Nanobody design against the GTP-binding protein Era

The target is annotated as the GTP-binding protein Era from a Paracoccaceae bacterium; the sequence used may cover just one domain.

Target sequence: MQDKSDVRITAEIWIAAYRASLERQGIPIYINKAGDKSAGAILVKVSTTGGHASLYHRVPNMNGQRFWTIFDTNAQEVINETINKQCSFDPDLWVLEIEDPKGRHLLDEFNF

Starting nanobody (VHH): EVQLVESGGGLVQAGGSLRLSCVASGITSGLDLMAWYRQPPGNERDWVATIFDDRTNYADSVKGRFTVSRDNAKNTLYLQMNSLEPEDTATYYCWDLFRRIWGQGTLVTVSS

Modelled complex:
Amino acid sequence: MQDKSDVRITAEIWIAAYRASLERQGIPIYINKAGDKSAGAILVKVSTTGGHASLYHRVPNMNGQRFWTIFDTNAQEVINETINKQCSFDPDLWVLEIEDPKGRHLLDEFNF
Amino acid sequence: EVQLVESGGGLVQAGGSLRLSCVASGITSGLDLMAWYRQPPGNERDWVATIFDDRTNYADSVKGRFTVSRDNAKNTLYLQMNSLEPEDTATYYCWDLFRRIWGQGTLVTVSS
Repeated sequence: MQDKSDVRITAEIWIAAYRASLERQGIPIYINKAGDKSAGAILVKVSTTGGHASLYHRVPNMNGQRFWTIFDTNAQEVINETINKQCSFDPDLWVLEIEDPKGRHLLDEFNF
Repeated sequence: EVQLVESGGGLVQAGGSLRLSCVASGITSGLDLMAWYRQPPGNERDWVATIFDDRTNYADSVKGRFTVSRDNAKNTLYLQMNSLEPEDTATYYCWDLFRRIWGQGTLVTVSS
């Protein structure tokens, strides 16, 4: 019986839905680090050509709704270092990686 | 309890300068993974700049005009804004990636 748990779906279900959407568009996505299946926070690294990546995170707006926004755009190594530091602080964190030369990520459709 | 408090906003003529501050309270470690965002009236929050250790990075729209810096002894993040344009009008927020908290925002209005 689903429905009555809470306002938000689990991290695992969110990730499954996100992956399915990217796969329909032919955009490769990887789980670089699995986190807490219920409530783990999620970082999304979007790798482009030329050794660069953008790091996305989900933050609350004034109404308490969450939305995806860039934390940084930098060389792969700098983004990787940022991710590693955050993972050391939060062992429940999920890290997803998308590879797309044009930086497509579809996160605007997944602000829940 | 950790809190971030932005200040230094105000009304300034185009071409002018402002320095914003983001003071962190309730912490004993530094502000290693920080960013500035801004929310123009009626729009979503946009990334402005990131500071990670001694590295900084900026959105293209502010590169060369804005400088982020940090004083860990005062637990304060700064945003020096030069050559301000009316398009820079927004509420400016600091974000702590490590602790996942926002400040309350400080309004910057740039008049022509």

The site spans target strands bearing H57, V59 and T69 to N74, a helix bearing V78, E81, T82, K85, Q86 and F89, and the loop residue D90. Numbering is sequential along each chain, not an antibody scheme. All structures and binding effects here are computed, not measured.

Each step mutates the nanobody and compares the variant with the parent sequence, the best design so far.

Step 1 is D53E in CDR2, where D53 forms a salt bridge with target K85. Relative to the parent sequence, it is predicted to strongly disfavor complex formation. No reliable binding arrangement emerges. The charge is unchanged, so the extra length may disturb the loop or bring the acid too near target E81.

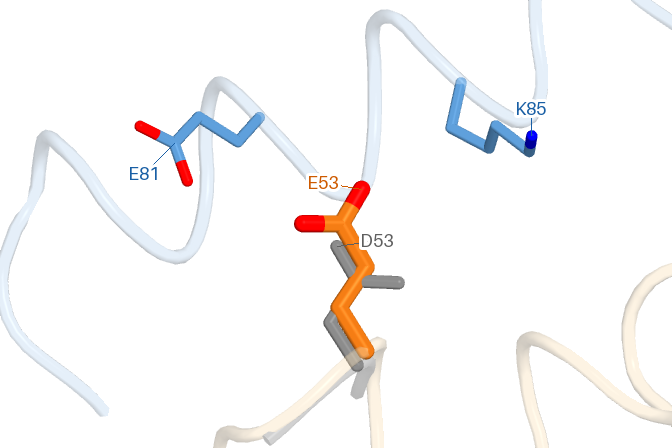
D53E beside target E81 and K85, with the old side chain gray, the new one orange and target residues blue. Here and below, any dashes link polar atoms that lie close in one sampled model; the text goes by what most predictions agree on, which may be fewer bonds.

Step 2 is L33P in CDR1, where L33 only grazes target F71, T82, K85 and Q86. For this variant, the interface is predicted to bind better, and the mutation is kept. P33 rests against F71, and nanobody W47 gains contact with target T73, although the D32 salt bridge to target K85 and the N57 hydrogen bond to target D72 disappear. Proline's compact ring may fit F71 more closely while stiffening the loop.

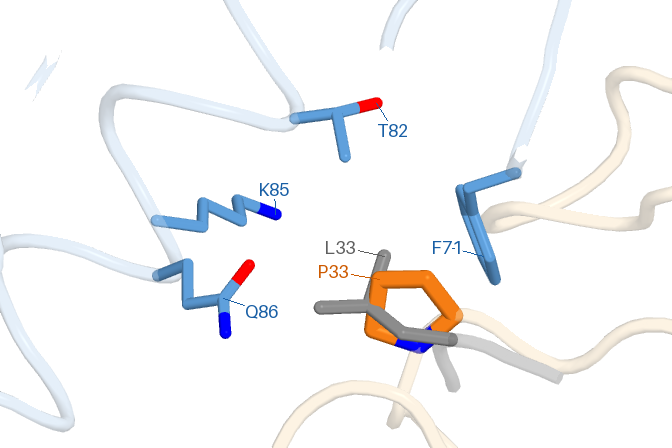
L33P with target F71, T82, K85 and Q86.

Step 3 combines F52R and D53F in CDR2. F52 lies against target E81, T82 and K85, while D53 pairs with K85 close to the like-charged E81. The pair is classed as strongly affinity-reducing in the prediction. The variant cannot be placed with confidence. Trading aromatic packing and an acid for a positive charge near K85 could be costly, but the two effects cannot be separated.

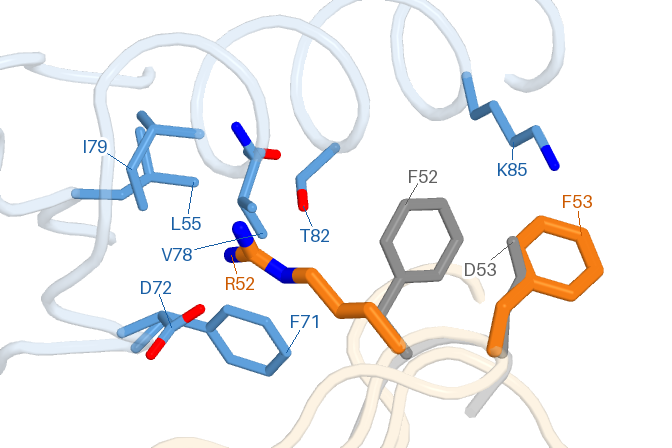
F52R and D53F overlaid on the parent pose, with target residues including V78, T82 and K85.

Step 4 pairs R55K in CDR2 with L97A in CDR3. R55 contacts target V78 and forms a salt bridge with E81; L97 sits against target H57, F71 and Q86, its backbone hydrogen-bonding to Q86. Together they are predicted to make complex formation much less favorable. No dependable pose results. Alanine probably leaves a gap, and lysine may pair with E81 less well than arginine; either could be responsible.

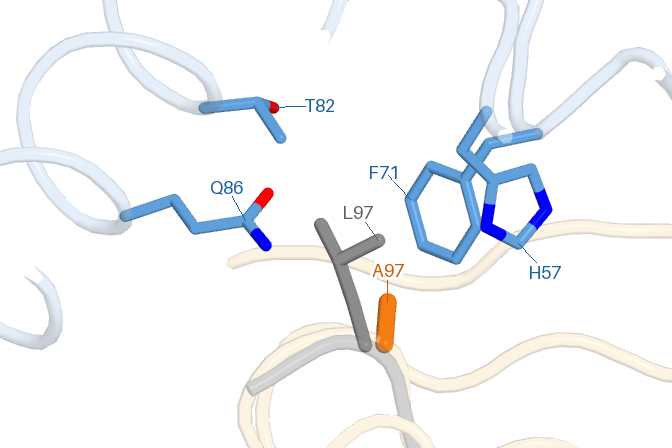
L97A overlaid on the parent pose, with target H57, F71, T82 and Q86.

Step 5 is L97R alone, replacing the leucine that meets target H57, F71 and Q86. The modelled interface binds far worse. Its geometry is unresolved, but a long, charged side chain probably suits this partly buried spot beside an aromatic ring poorly.

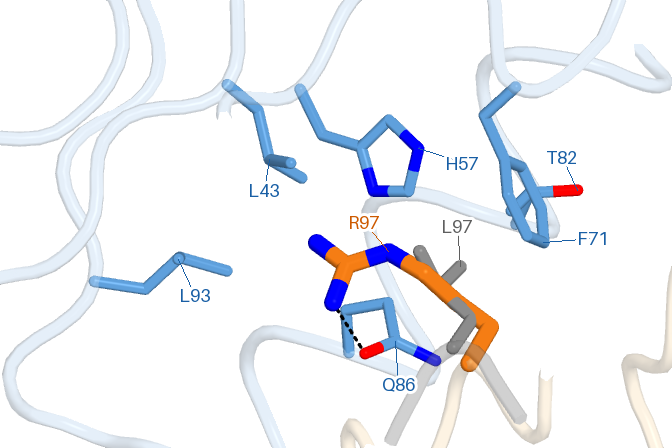
L97R among target L43, H57, F71, T82, Q86 and L93.

Step 6 combines D53G and R55L, replacing the CDR2 partners of target K85 and of V78 and E81, respectively. The computed effect is a large loss of affinity. There is no trustworthy pose. Neither new residue can form a salt bridge, and glycine may loosen the loop, though their shares of the loss are unknown.

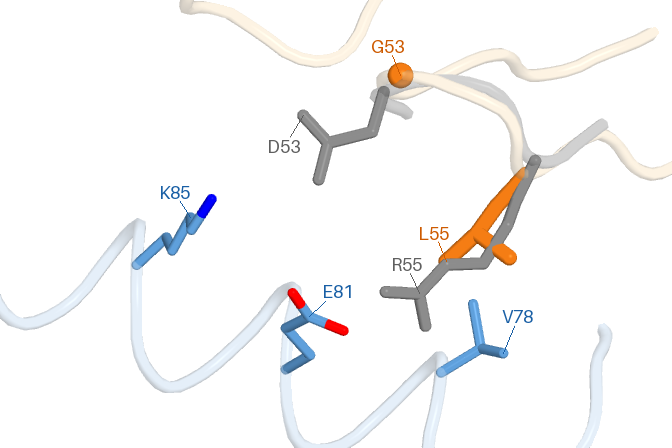
D53G and R55L overlaid on the parent pose, with target V78, E81 and K85.

Step 7 makes L97I and F98L in CDR3. L97 contacts target H57, F71 and Q86, and F98 lies along K85, Q86 and F89. The pair is predicted to weigh heavily against complex formation. The binding arrangement becomes uncertain. Both positions remain hydrophobic, which suggests that shape matters at one or both.

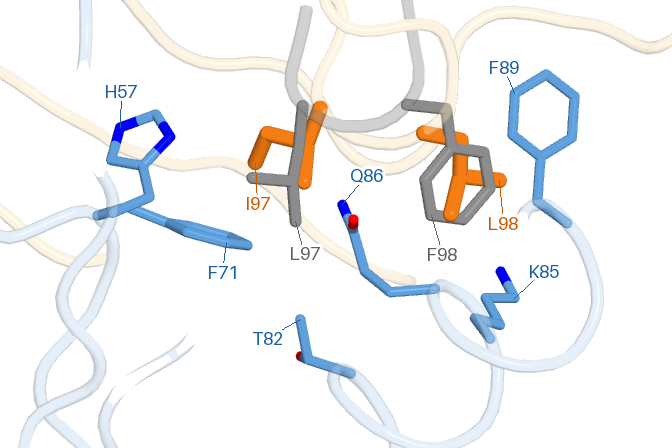
L97I and F98L with target H57, F71, T82, K85, Q86 and F89.

Step 8 is R55G, at the arginine that reaches target V78 and E81. This variant is expected to bind far worse. No convincing complex is modelled. Glycine offers neither packing nor charge and adds flexibility, so this single mutation suggests that the arginine helps anchor CDR2.

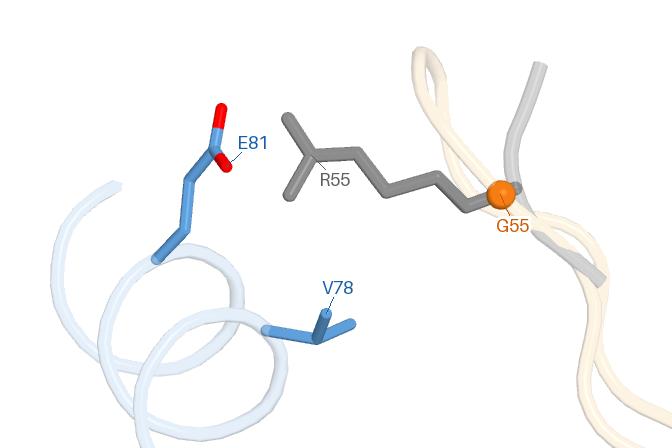
R55G overlaid on the parent pose, with target V78 and E81.

Step 9 is T50M in CDR2. T50 touches target F71 and D72 and hydrogen-bonds to the F71 backbone. The prediction classes the mutation as sharply affinity-reducing. The nanobody has no well-defined placement. Methionine lacks the hydroxyl and is probably too long for a position so near the target strand.

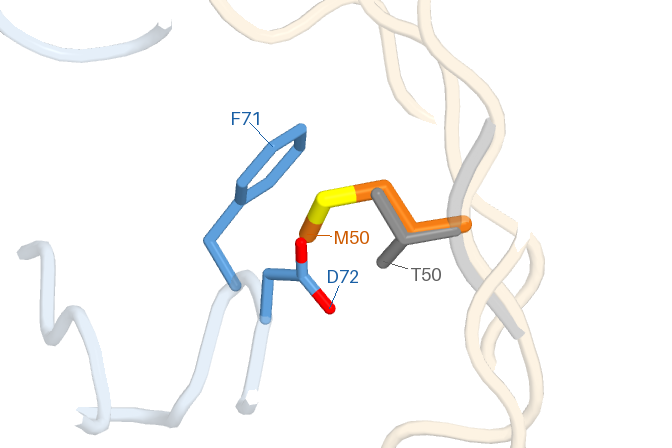
T50M overlaid on the parent pose, with target F71 and D72.

Step 10 is F98M, at the ring lying along target K85, Q86 and F89. Relative to the parent sequence, it is predicted to favor complex formation, and it joins L33P. M98 keeps contact with K85 and F89. Nanobody D32 regains its salt bridge to K85 and adds a backbone hydrogen bond to it, while D53 loses its bridge and L97 no longer rests on target H57. Flexible, unbranched methionine may let K85 settle toward CDR1.

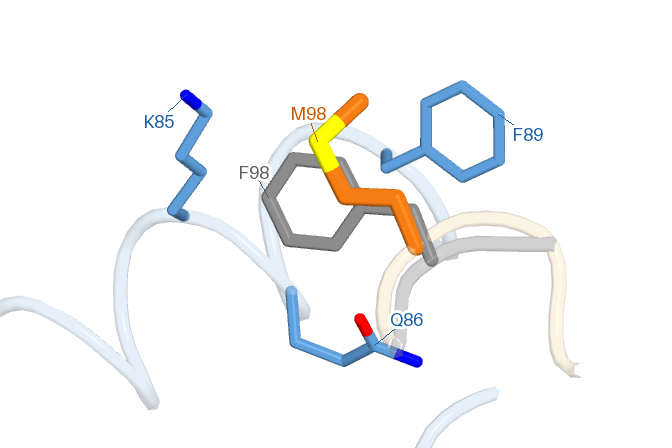
F98M with target K85, Q86 and F89.

Step 11 tries L97R on this new parent sequence, where L97 contacts target F71 and Q86 and keeps its backbone bond to Q86. Predicted binding is far worse. Again no reliable pose appears, suggesting that methionine next door does not make room for a charge.

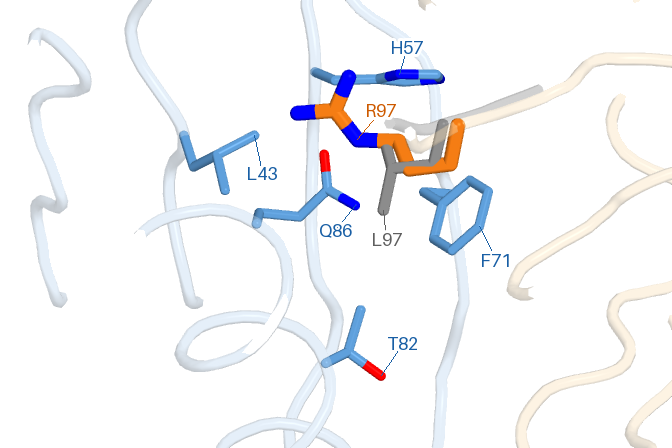
L97R with target L43, H57, F71, T82 and Q86.

Step 12 is L97Y, at the same leucine against target F71 and Q86. It is computed to be strongly affinity-reducing. The complex is left undefined. Tyrosine's rigid ring and hydroxyl may not fit a space that accommodates leucine.

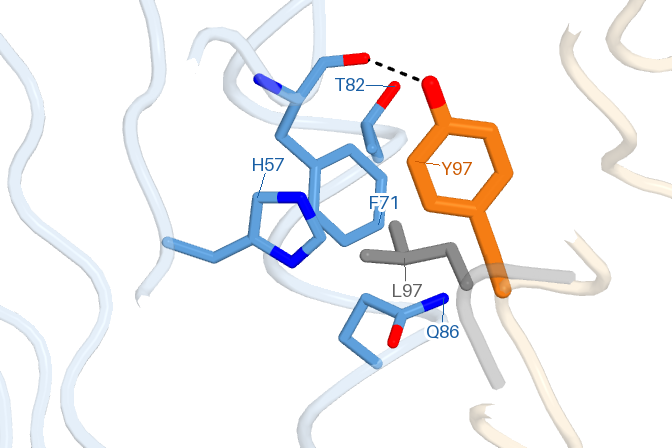
L97Y with target H57, F71, T82 and Q86.

Step 13 combines P33R and T50Y. P33 rests on target F71 and K85, and T50 contacts F71 and D72, bonding to the F71 backbone. In the prediction, the pair greatly disfavors complex formation. The nanobody adopts a different pose, with R33 on target Y30 and Y50 on target G26 and P28. Either bulky replacement could crowd it off the F71 surface.

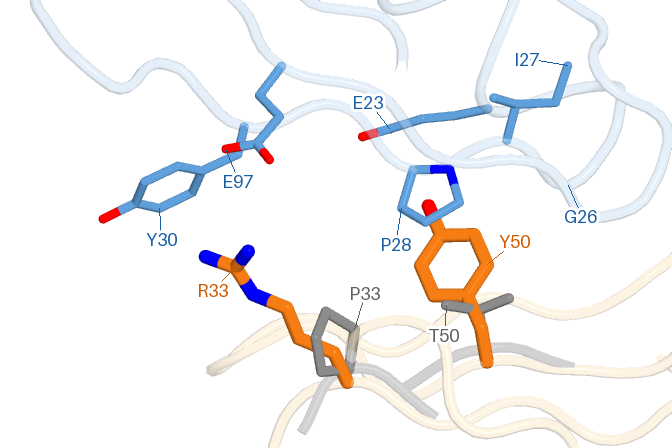
P33R and T50Y, with the parent overlaid on the variant, near target G26, P28 and Y30.

Step 14 is A35T in CDR1, where A35 sits against target F71. The interface of this variant is predicted to bind much worse. T35 still touches F71, but nanobody W47 loses its packing on that ring, and D53 is no longer close to target E81. The larger, branched side chain may upset a tight fit around F71.

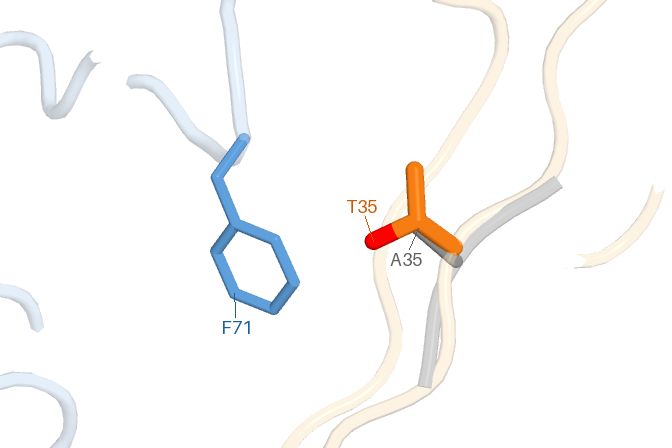
A35T against target F71.

Step 15 pairs M34S in CDR1 with T56S in CDR2. M34 scarcely reaches target F71, and T56 just brushes target N74. The pair is classed as affinity-enhancing in the prediction, and both are kept. The serines remain marginal to the interface, while nanobody P33 gains contact with target T82. A small loop adjustment is possible, but the contacts do not really explain the gain or assign it to either mutation.

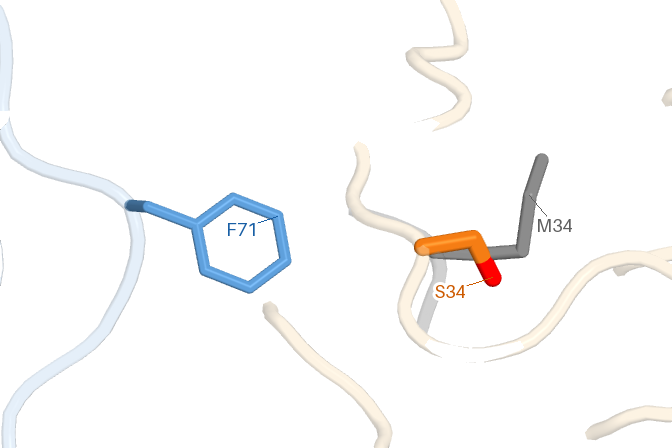
M34S near target F71.

Step 16 applies L97R to the updated parent sequence, where L97 still meets target F71 and Q86. It is predicted to strongly disfavor complex formation. Once more the pose is indeterminate, so the poor fit of arginine seems independent of the other changes.

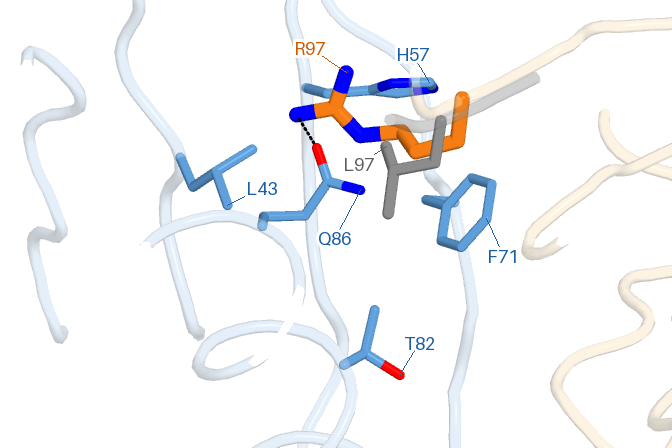
L97R in the updated background, with target L43, H57, F71, T82 and Q86.

The best design carries L33P, M34S, T56S and F98M. Its interface is modelled with confidence, and it is predicted to bind far better than the starting nanobody.

Final sequence: EVQLVESGGGLVQAGGSLRLSCVASGITSGLDPSAWYRQPPGNERDWVATIFDDRSNYADSVKGRFTVSRDNAKNTLYLQMNSLEPEDTATYYCWDLMRRIWGQGTLVTVSS

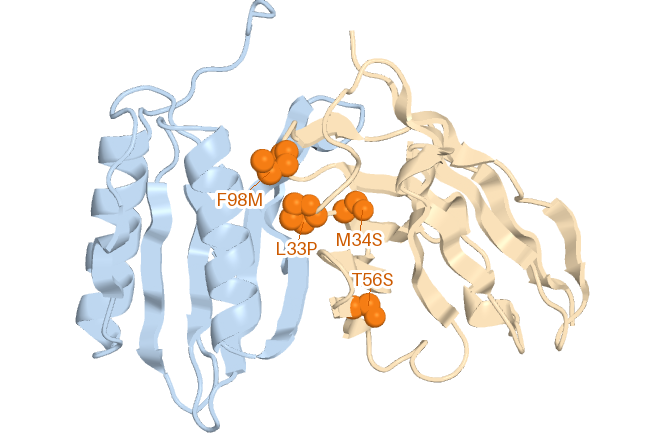
The final complex, with the target pale blue, the nanobody pale orange and the mutated side chains as orange spheres.

The predictions favor a close fit around target F71, supplied by nanobody P33, A35, W47, T50, W95 and L97. They favor compact residues at 33 and 35, a small hydrogen-bonding side chain at 50 and leucine at 97. Nanobody Y37, W47, T50, N57 and W102 also hydrogen-bond to the backbone of the target strands, though of these only T50 was varied.

Along the target helix, the favored design has aromatic F52 against E81, T82 and K85, flexible M98 against K85 and F89, and R99 on F89. Nanobody D32, R55 and R100 pair with target K85, E81 and D90, respectively. Serines at the peripheral positions 34 and 56 are favored as a pair.

The predictions argue against added bulk at 35 or 50, arginine or tyrosine at 97, and removing the arginine at 55. They also favor keeping D53, even though it ends without a salt bridge. Seemingly conservative swaps such as D53E and A35T deserve as much caution as drastic ones.